User: I'm looking at a 92-residue minibinder against azurin from Chromatiaceae, a small copper protein that carries electrons.
Target, azurin: MPLHRPLSAALGCLATAQVAAATCDFSVEVNDSMSFPIAEMVAGAHCETITVALEHSGQLPKETMGHNWTLARAADLQAIAIEGMGAGIENDYIKPDDPRVIAHTRIIGSGESDRISFSPAGLSTDEDYRFFCSFPGHWAVMTGRFVLQ
Starting binder: QKIEEMTIEELMKIAERVAEKNKKALAKIVRRETGSDEIVREFEEEYEETYELFKEAVKNIGDDKKGFARYMKGFKIEGEQAMVRALKKANQ

This is the structural model for those sequences.
Amino acid sequence: MPLHRPLSAALGCLATAQVAAATCDFSVEVNDSMSFPIAEMVAGAHCETITVALEHSGQLPKETMGHNWTLARAADLQAIAIEGMGAGIENDYIKPDDPRVIAHTRIIGSGESDRISFSPAGLSTDEDYRFFCSFPGHWAVMTGRFVLQ
Amino acid sequence: QKIEEMTIEELMKIAERVAEKNKKALAKIVRRETGSDEIVREFEEEYEETYELFKEAVKNIGDDKKGFARYMKGFKIEGEQAMVRALKKANQ
Repeated sequence: MPLHRPLSAALGCLATAQVAAATCDFSVEVNDSMSFPIAEMVAGAHCETITVALEHSGQLPKETMGHNWTLARAADLQAIAIEGMGAGIENDYIKPDDPRVIAHTRIIGSGESDRISFSPAGLSTDEDYRFFCSFPGHWAVMTGRFVLQ
Repeated sequence: QKIEEMTIEELMKIAERVAEKNKKALAKIVRRETGSDEIVREFEEEYEETYELFKEAVKNIGDDKKGFARYMKGFKIEGEQAMVRALKKANQ
């Protein structure tokens, strides 16, 4: 019988898993690459608010390599993005008051940043959410999973 | 000819001609810069698929001719960014 405390190892594993379960605040850096630095964001259903801070560290202006962070159901992503083309950059390439958009930052360019906060209260742990950049031509490759736990 | 003076049918015919001309021009650049028939075919397929989505979305704007102009500008940017993606793919 080992003198080690196997229960302590099991508790350590459970505690580690619980500590990794949820984040309420995210920092996302974008640049002149047509990509996000992370493919998945895991947010806590317990969070009073969720905050996303977006920074653009590239050199190109927002008219040519602009990015935002937009959250929606996976099923709505394509329609939001395509209809957003008609909204123009002045509306962040998002149809004004689009009810399918859960949250979004502004389109930002080189040296700019933007921060948004939203409540997870109306969201489900069972839904397939995606974050994406709504800039025309970016939404198909600048996307990732948003998981509420 | 001003967009406000055209019917939606006339506008869609122009959109199709413009989209086809732009696809060919961008595909030429992609072929020149990548030397890859595969990358060119992928670019053209993505462009054509996005054009079909554009057509469906435009059906919902009715007679909003200023909205149509905004869609055309957005679709042009979409195509240019698709070319940027294709060029980056060749460097991988």
How does the starting design sit?

Expert: It uses two helices. On helix 3, the binder's Arg70 hydrogen-bonds to the backbone of azurin's Gly86, and Tyr71 rests on Glu83 and Gly86. Further along, Ile77 covers Phe135 and Pro136, while Glu78 hydrogen-bonds to Trp139 and the backbone of Gly137. Gln81 is the busiest residue, touching Met34 and the 135–138 loop and hydrogen-bonding to His138 and the backbone of Thr64. Val84 and Arg85 meet Met34, and Arg85 also reaches Val141 and the backbone of Gly137. From helix 2, Leu53 covers Gln78 and Ile82. All of this is computed, not measured: a model predicts each complex, and changes in binding are judged from those predictions.

User: Can I order F54Y, F75R and R85E together without worrying about losing binding?

Expert: No, predicted binding drops by a large margin, so the starting design stays the reference. The model no longer finds a reliable placement for this variant. Phe54 and Phe75 make only slight contact with Ile82 and Met85, but Arg85 is well engaged. R85E reverses its charge, which probably costs the bond to Gly137, though the three mutations can't be separated.

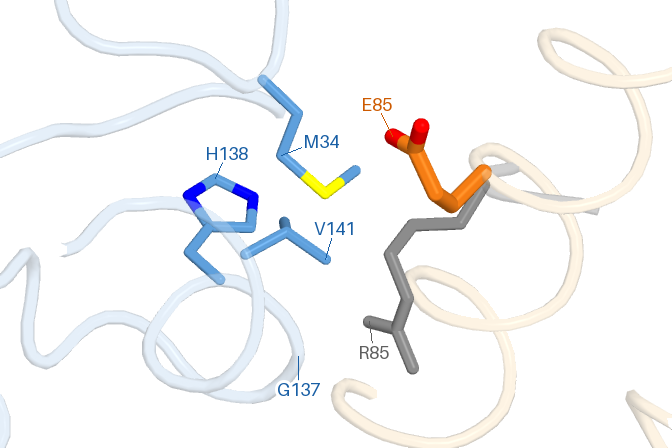
Close-up of R85E laid onto the earlier pose, with azurin's Met34, Gly137, His138 and Val141; the old side chain is gray, the new one orange and the target residues blue. In every panel, a dashed line is a polar contact in that particular model; the text counts only contacts that most of the models share.

User: Comment on whether Q1N, Q81M and V84L favour or disfavour binding to the target.

Expert: Together they are predicted to disfavour it strongly, and the reference is unchanged. Gln1, in a loop, has no steady contact with azurin, so attention falls on helix 3. Met81 can't replace Gln81's side-chain hydrogen bonds to His138 and Thr64, a likely part of the loss. Leu84 is also bulkier than the valine that sat against Met34. No dependable pose emerges.

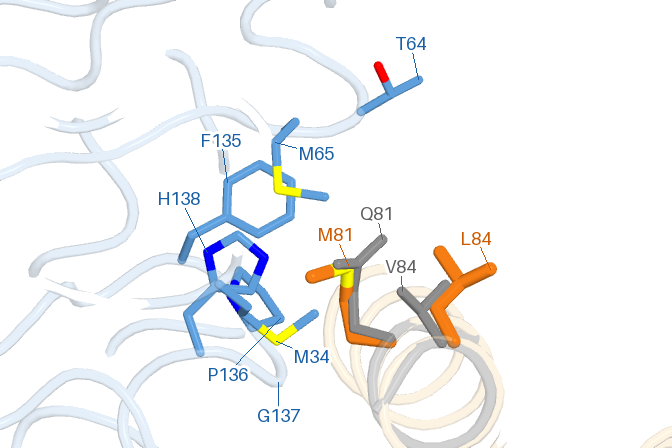
Close-up of Q81M and V84L laid onto the earlier pose, with azurin's Met34, Thr64, Met65, Phe135, Pro136, Gly137 and His138.

User: Is this binder improved by L53Q, I77Q and Q81I?

Expert: It appears not; predicted binding worsens greatly, and the reference stays. The variant swaps greasy for polar at 53 and 77, and polar for greasy at 81. Gln77 probably suits Phe135 and Pro136 less well than isoleucine does, and Ile81 can't make glutamine's hydrogen bonds. The model can't place the complex with confidence, so the blame can't be divided.

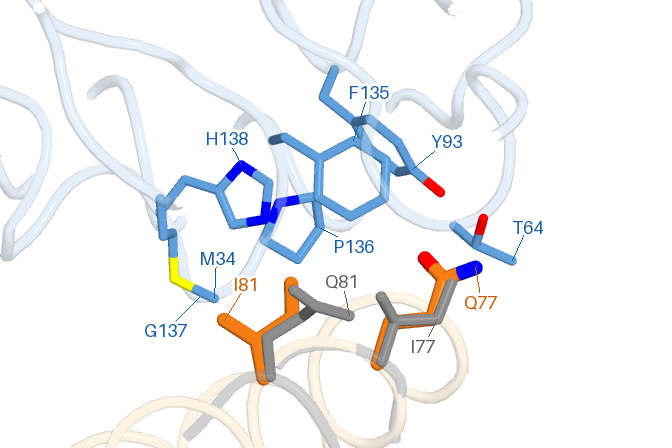
Close-up of I77Q and Q81I laid onto the earlier pose, with azurin's Met34, Thr64, Tyr93, Phe135, Pro136, Gly137 and His138.

User: If it isn't too much trouble, could you let me know whether Y71F alone is likely to hurt the interaction with the target?

Expert: No, it should actually help: predicted binding is plainly better, and Phe71 joins the reference. The ring on helix 3 still rests on azurin's Glu83 and Gly86. Tyrosine's hydroxyl made no recorded hydrogen bond to azurin, so removing it probably spares a polar group that gained nothing there.

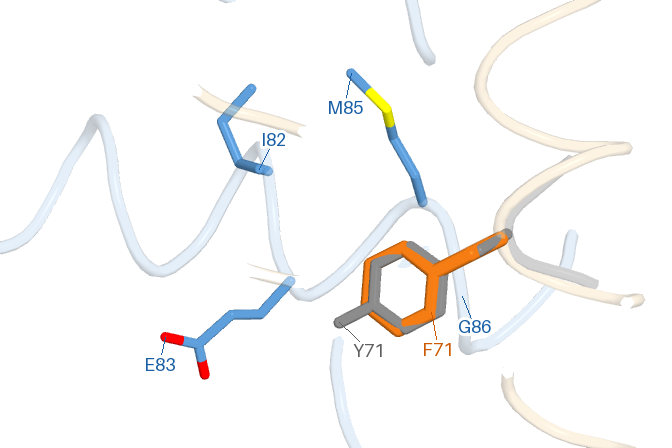
Close-up of Y71F, with azurin's Ile82, Glu83, Met85 and Gly86.

User: With Phe71 in place, can I order E49Q, T50E and E80R without worrying about losing binding?

Expert: No, binding is predicted to fall sharply, and the Phe71 design remains the reference. The contacts don't explain why. Glu49 and Glu80 have no steady contact with azurin, and Thr50 only grazes Ile82 and Met85 from helix 2. All three mutations change charge, but the model gives no trustworthy pose to show what that does.

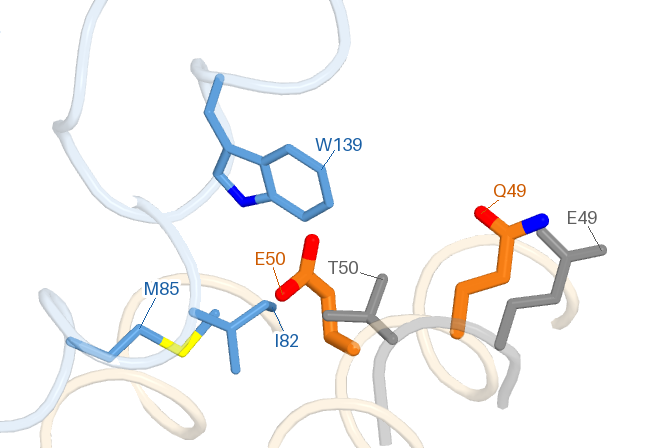
Close-up of E49Q and T50E laid onto the earlier pose, with azurin's Ile82, Met85 and Trp139.

User: Comment on whether R70M, F75E and R85K favour or disfavour binding.

Expert: They are expected to disfavour it, by a wide margin, so the reference holds. Met70 can't make Arg70's side-chain hydrogen bond to the backbone of Gly86, and Glu75 puts a charge where Phe75 lay against Met85. Both probably matter. R85K keeps the positive charge but changes the group that reached Gly137. Again, there is no reliable pose, and no single mutation can be singled out.

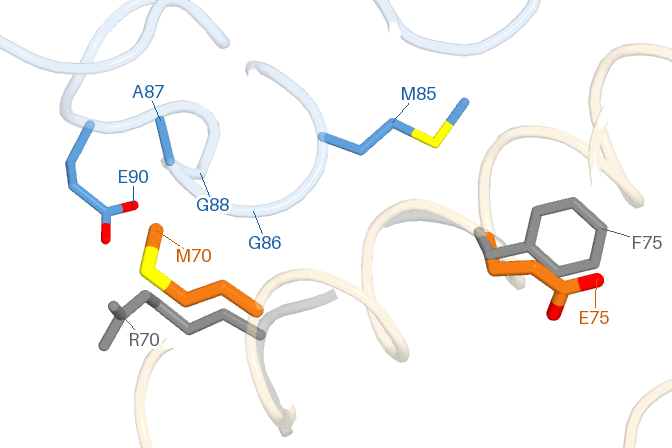
Close-up of R70M and F75E laid onto the earlier pose, with azurin's Met85, Gly86, Ala87, Gly88 and Glu90.

User: Is this binder improved by L53Y on its own?

Expert: It appears not; predicted binding is far worse, and Leu53 stays in the reference. Leu53 sits on helix 2 against azurin's Gln78 and Ile82. Tyrosine is larger and carries a hydroxyl, so it may not fit this version of the interface. The model loses its grip on the pose, and here the single mutation is responsible.

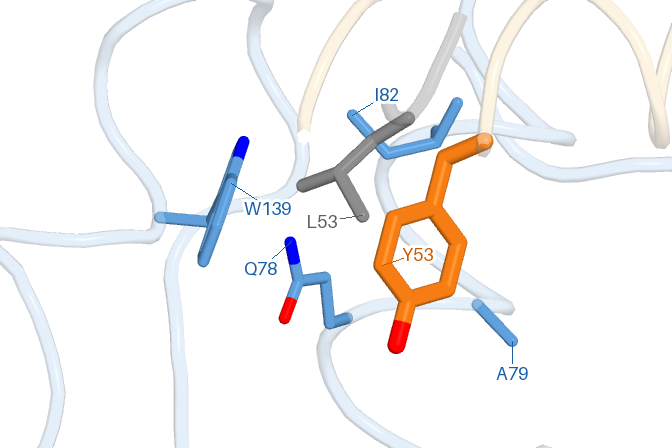
Close-up of L53Y, with azurin's Gln78, Ala79, Ile82 and Trp139.

User: Could you let me know whether E80R alone is likely to hurt the interaction with the target?

Expert: Yes, it likely hurts it: the prediction is worse, though not drastically, and the reference is kept. Neither Glu80 nor Arg80 has steady contact with azurin. The visible change is next door, where Gln81 loses its contact with Pro136. The charge reversal may disturb that neighbour indirectly.

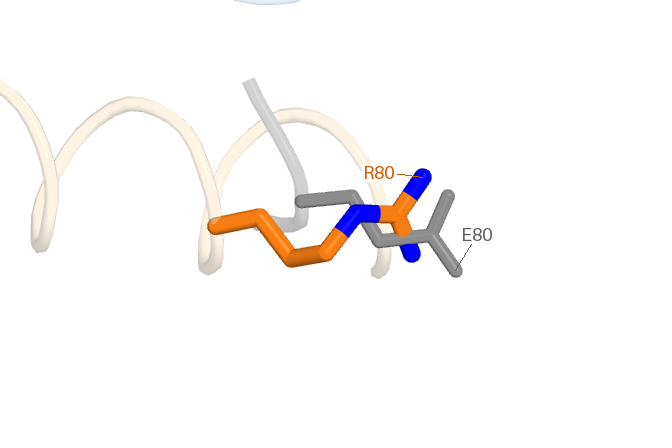
Close-up of E80R on the binder, with no azurin residue near enough to be drawn.

User: Can I order T50E alone without worrying about losing binding?

Expert: No, binding likely drops; the prediction is worse, and Thr50 stays in the reference. Thr50 had light contact with azurin's Ile82 and Met85, and Glu50 has none that is steady. Gln81 also loses Pro136. A charged side chain probably suits those two greasy residues less well.

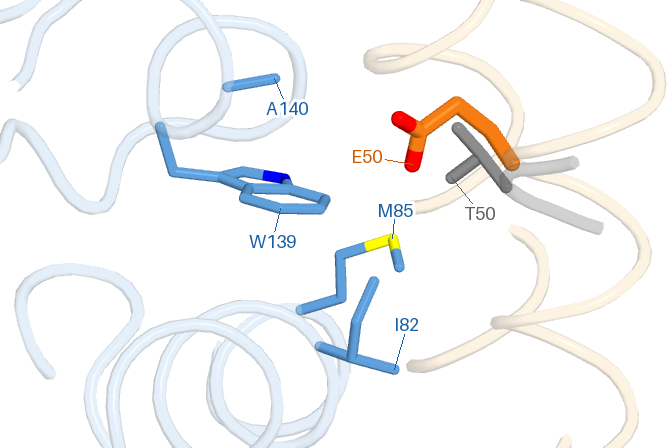
Close-up of T50E, with azurin's Ile82, Met85, Trp139 and Ala140.

User: Comment on whether A57L, R70Y and E78P favour or disfavour binding.

Expert: The prediction is that they strongly disfavour it, leaving the reference as it was. Ala57 lightly touches Ile82 and Glu83, Arg70 bonds to Gly86, and Glu78 bonds to Gly137 and Trp139. Proline tends to disrupt a helix, so E78P is a plausible culprit, but all three mutations arrive together and no confident placement results.

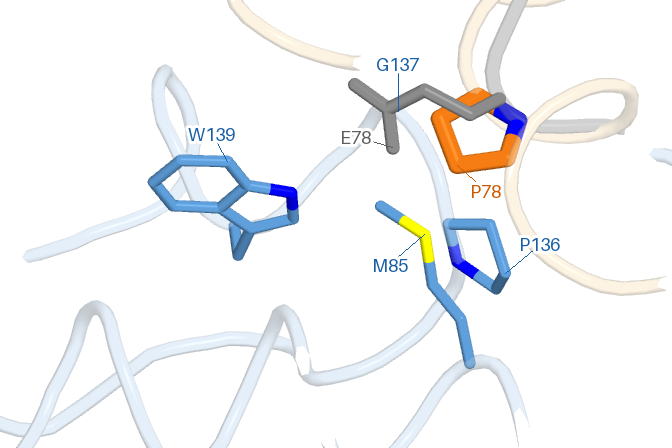
Close-up of E78P laid onto the earlier pose, with azurin's Met85, Pro136, Gly137 and Trp139.

User: Is this binder improved by L53F, Q81A and R85K?

Expert: It appears not; predicted binding is much worse, and the reference stands. Ala81 gives up every side-chain hydrogen bond Gln81 made to His138 and Thr64, a probable contributor. Phe53 is bulkier than leucine, and Lys85 replaces an arginine that bonds to Gly137. The pose is unreliable, so their shares are unknown.

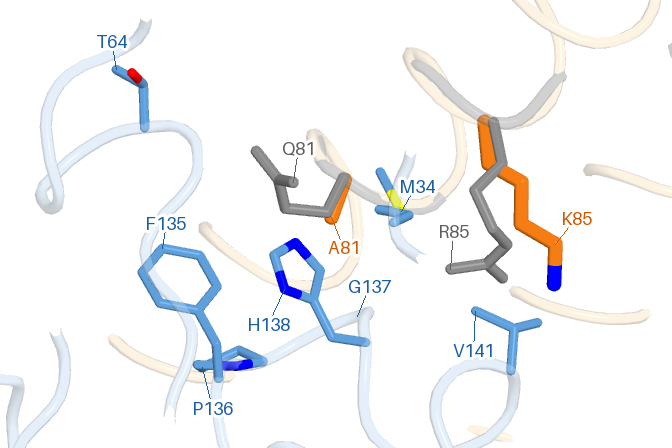
Close-up of Q81A and R85K laid onto the earlier pose, with azurin's Met34, Thr64, Phe135, Pro136, Gly137, His138 and Val141.

User: Are E78A, V84I and K88Q, all on helix 3, likely to hurt the interaction with the target?

Expert: No, they should actually help, and by a large margin; all three enter the reference. That is striking, because Ala78 keeps only Pro136, losing Met85 and the bonds to Gly137 and Trp139. Gln81 also lets go of Pro136 and Gly137. In return, Leu53 now reaches Trp139, perhaps because the smaller Ala78 leaves it free. Ile84 still covers Met34, and Gln88 keeps Lys88's hydrogen bond to the backbone of Asp32. Which mutation matters most is unknown.

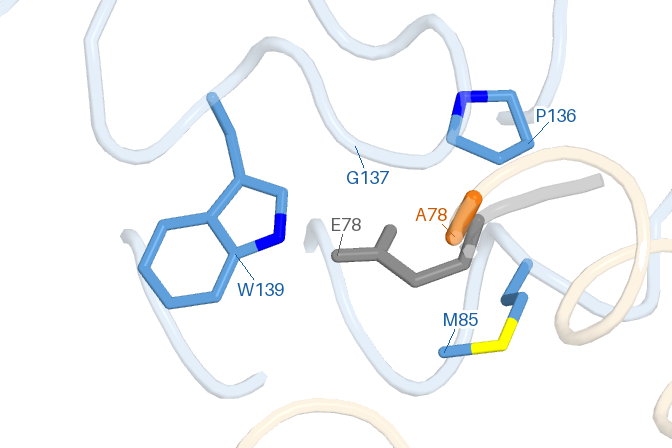
Close-up of E78A, with azurin's Met85, Pro136, Gly137 and Trp139.

User: From this new reference, can I order K59A without worrying about losing binding?

Expert: Yes, binding should hold steady in the prediction. Residue 59, on helix 2, has no steady contact with azurin as lysine or as alanine, which fits the lack of change. With nothing gained, the reference keeps Lys59.

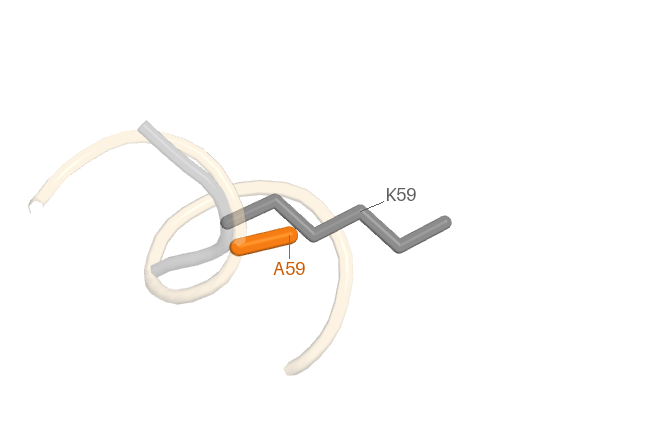
Close-up of K59A on the binder, with no azurin residue near enough to be drawn.

User: Comment on whether A57P, Q81H and R85P favour or disfavour binding.

Expert: They disfavour it, with a large predicted loss, and the reference is retained. Contacts alone would not suggest this: Pro57 still meets Ile82, Pro85 still meets Met34 and Val141, and His81 keeps its bonds to Thr64 and His138, though it loses Met34. Two prolines within helices probably strain the binder itself, but His81's share is unresolved.

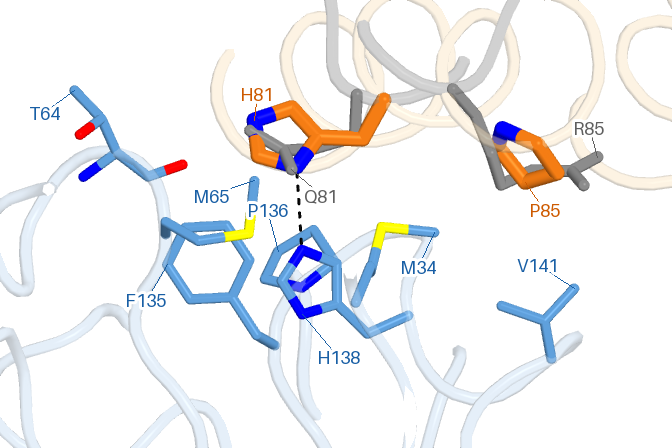
Close-up of Q81H and R85P, with azurin's Met34, Thr64, Met65, Phe135, Pro136, His138 and Val141.

User: Is this binder improved by L53E?

Expert: It appears not; the prediction is about the same, so Leu53 remains in the reference. Glu53 touches the same azurin residues, Ile82 and Trp139. The position probably sits loosely enough here to accept a charged side chain.

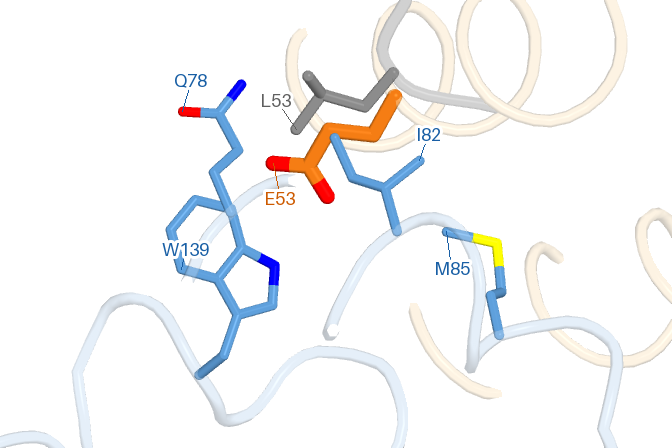
Close-up of L53E, with azurin's Gln78, Ile82, Met85 and Trp139.

User: Are T50E, L53Y and Q81S together likely to hurt the interaction with the target?

Expert: No, they should help: predicted binding is plainly better, and all three are carried forward. Tyr53 keeps Ile82 and Trp139, and Glu50 lightly touches Gly137. Ser81 gives up Phe135, His138 and the bond to Thr64, but holds Met34, gains Gly137 and hydrogen-bonds to the backbone of Pro136. A shorter polar side chain may suit this spot, though the credit can't be assigned. T50E and L53Y each looked harmful alone, but in an earlier reference without Ala78, Ile84 and Gln88.

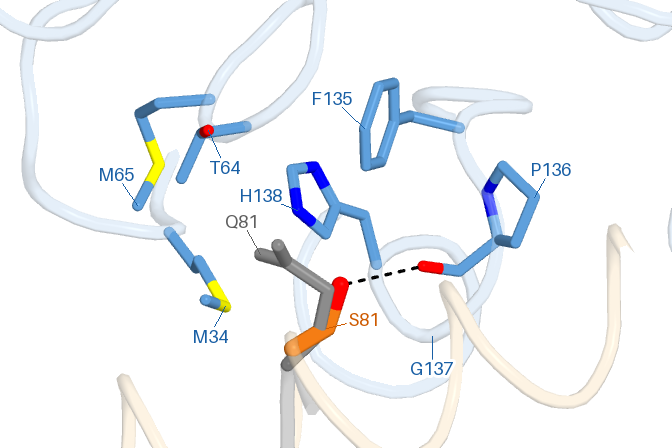
Close-up of Q81S, with azurin's Met34, Thr64, Met65, Phe135, Pro136, Gly137 and His138.

User: Which design finishes on top?

Expert: This last one, predicted to bind far better than the start. It carries T50E, L53Y, Y71F, E78A, Q81S, V84I and K88Q.
Final binder: QKIEEMTIEELMKIAERVAEKNKKALAKIVRRETGSDEIVREFEEEYEEEYEYFKEAVKNIGDDKKGFARFMKGFKIAGESAMIRALQKANQ

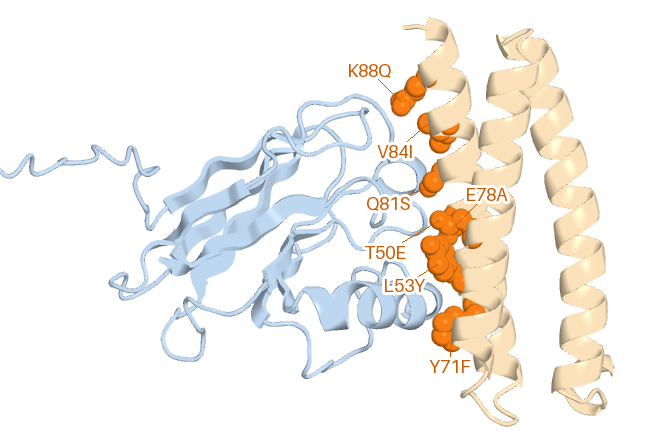
The whole final complex, with azurin in pale blue, the binder in pale orange and the changed side chains as orange spheres.

User: So what does azurin want from a binder here?

Expert: The predictions favor helix 3 as the main contact surface, with helix 2 in support. Position 71 wants an aromatic ring without a hydroxyl against Glu83, Met85 and Gly86, the clearest lesson because Y71F was tested alone. Keep Arg70 for the Gly86 backbone and Arg85 for Met34, Val141 and the Gly137 backbone; every variant that replaced either did far worse, though always with other mutations present. Ile77 gives Phe135 and Pro136 a greasy partner.

At 78, small alanine appears in the best designs, alongside Ile84 against Met34 and Gln88 bonding to Asp32. At 81, the final design favors a small polar serine; methionine, isoleucine, alanine and histidine all appeared in failing combinations. Position 53 depends on context: tyrosine fails early but belongs to the final set, where it meets Ile82 and Trp139.

Avoid proline within these helices, and be wary of charge at 75, though neither was tested alone. Don't dismiss residues outside the contact surface either: E80R alone lowered predicted binding, while K59A changed nothing. Finally, retest single mutations when the surroundings change, since T50E and L53Y fared differently in new company.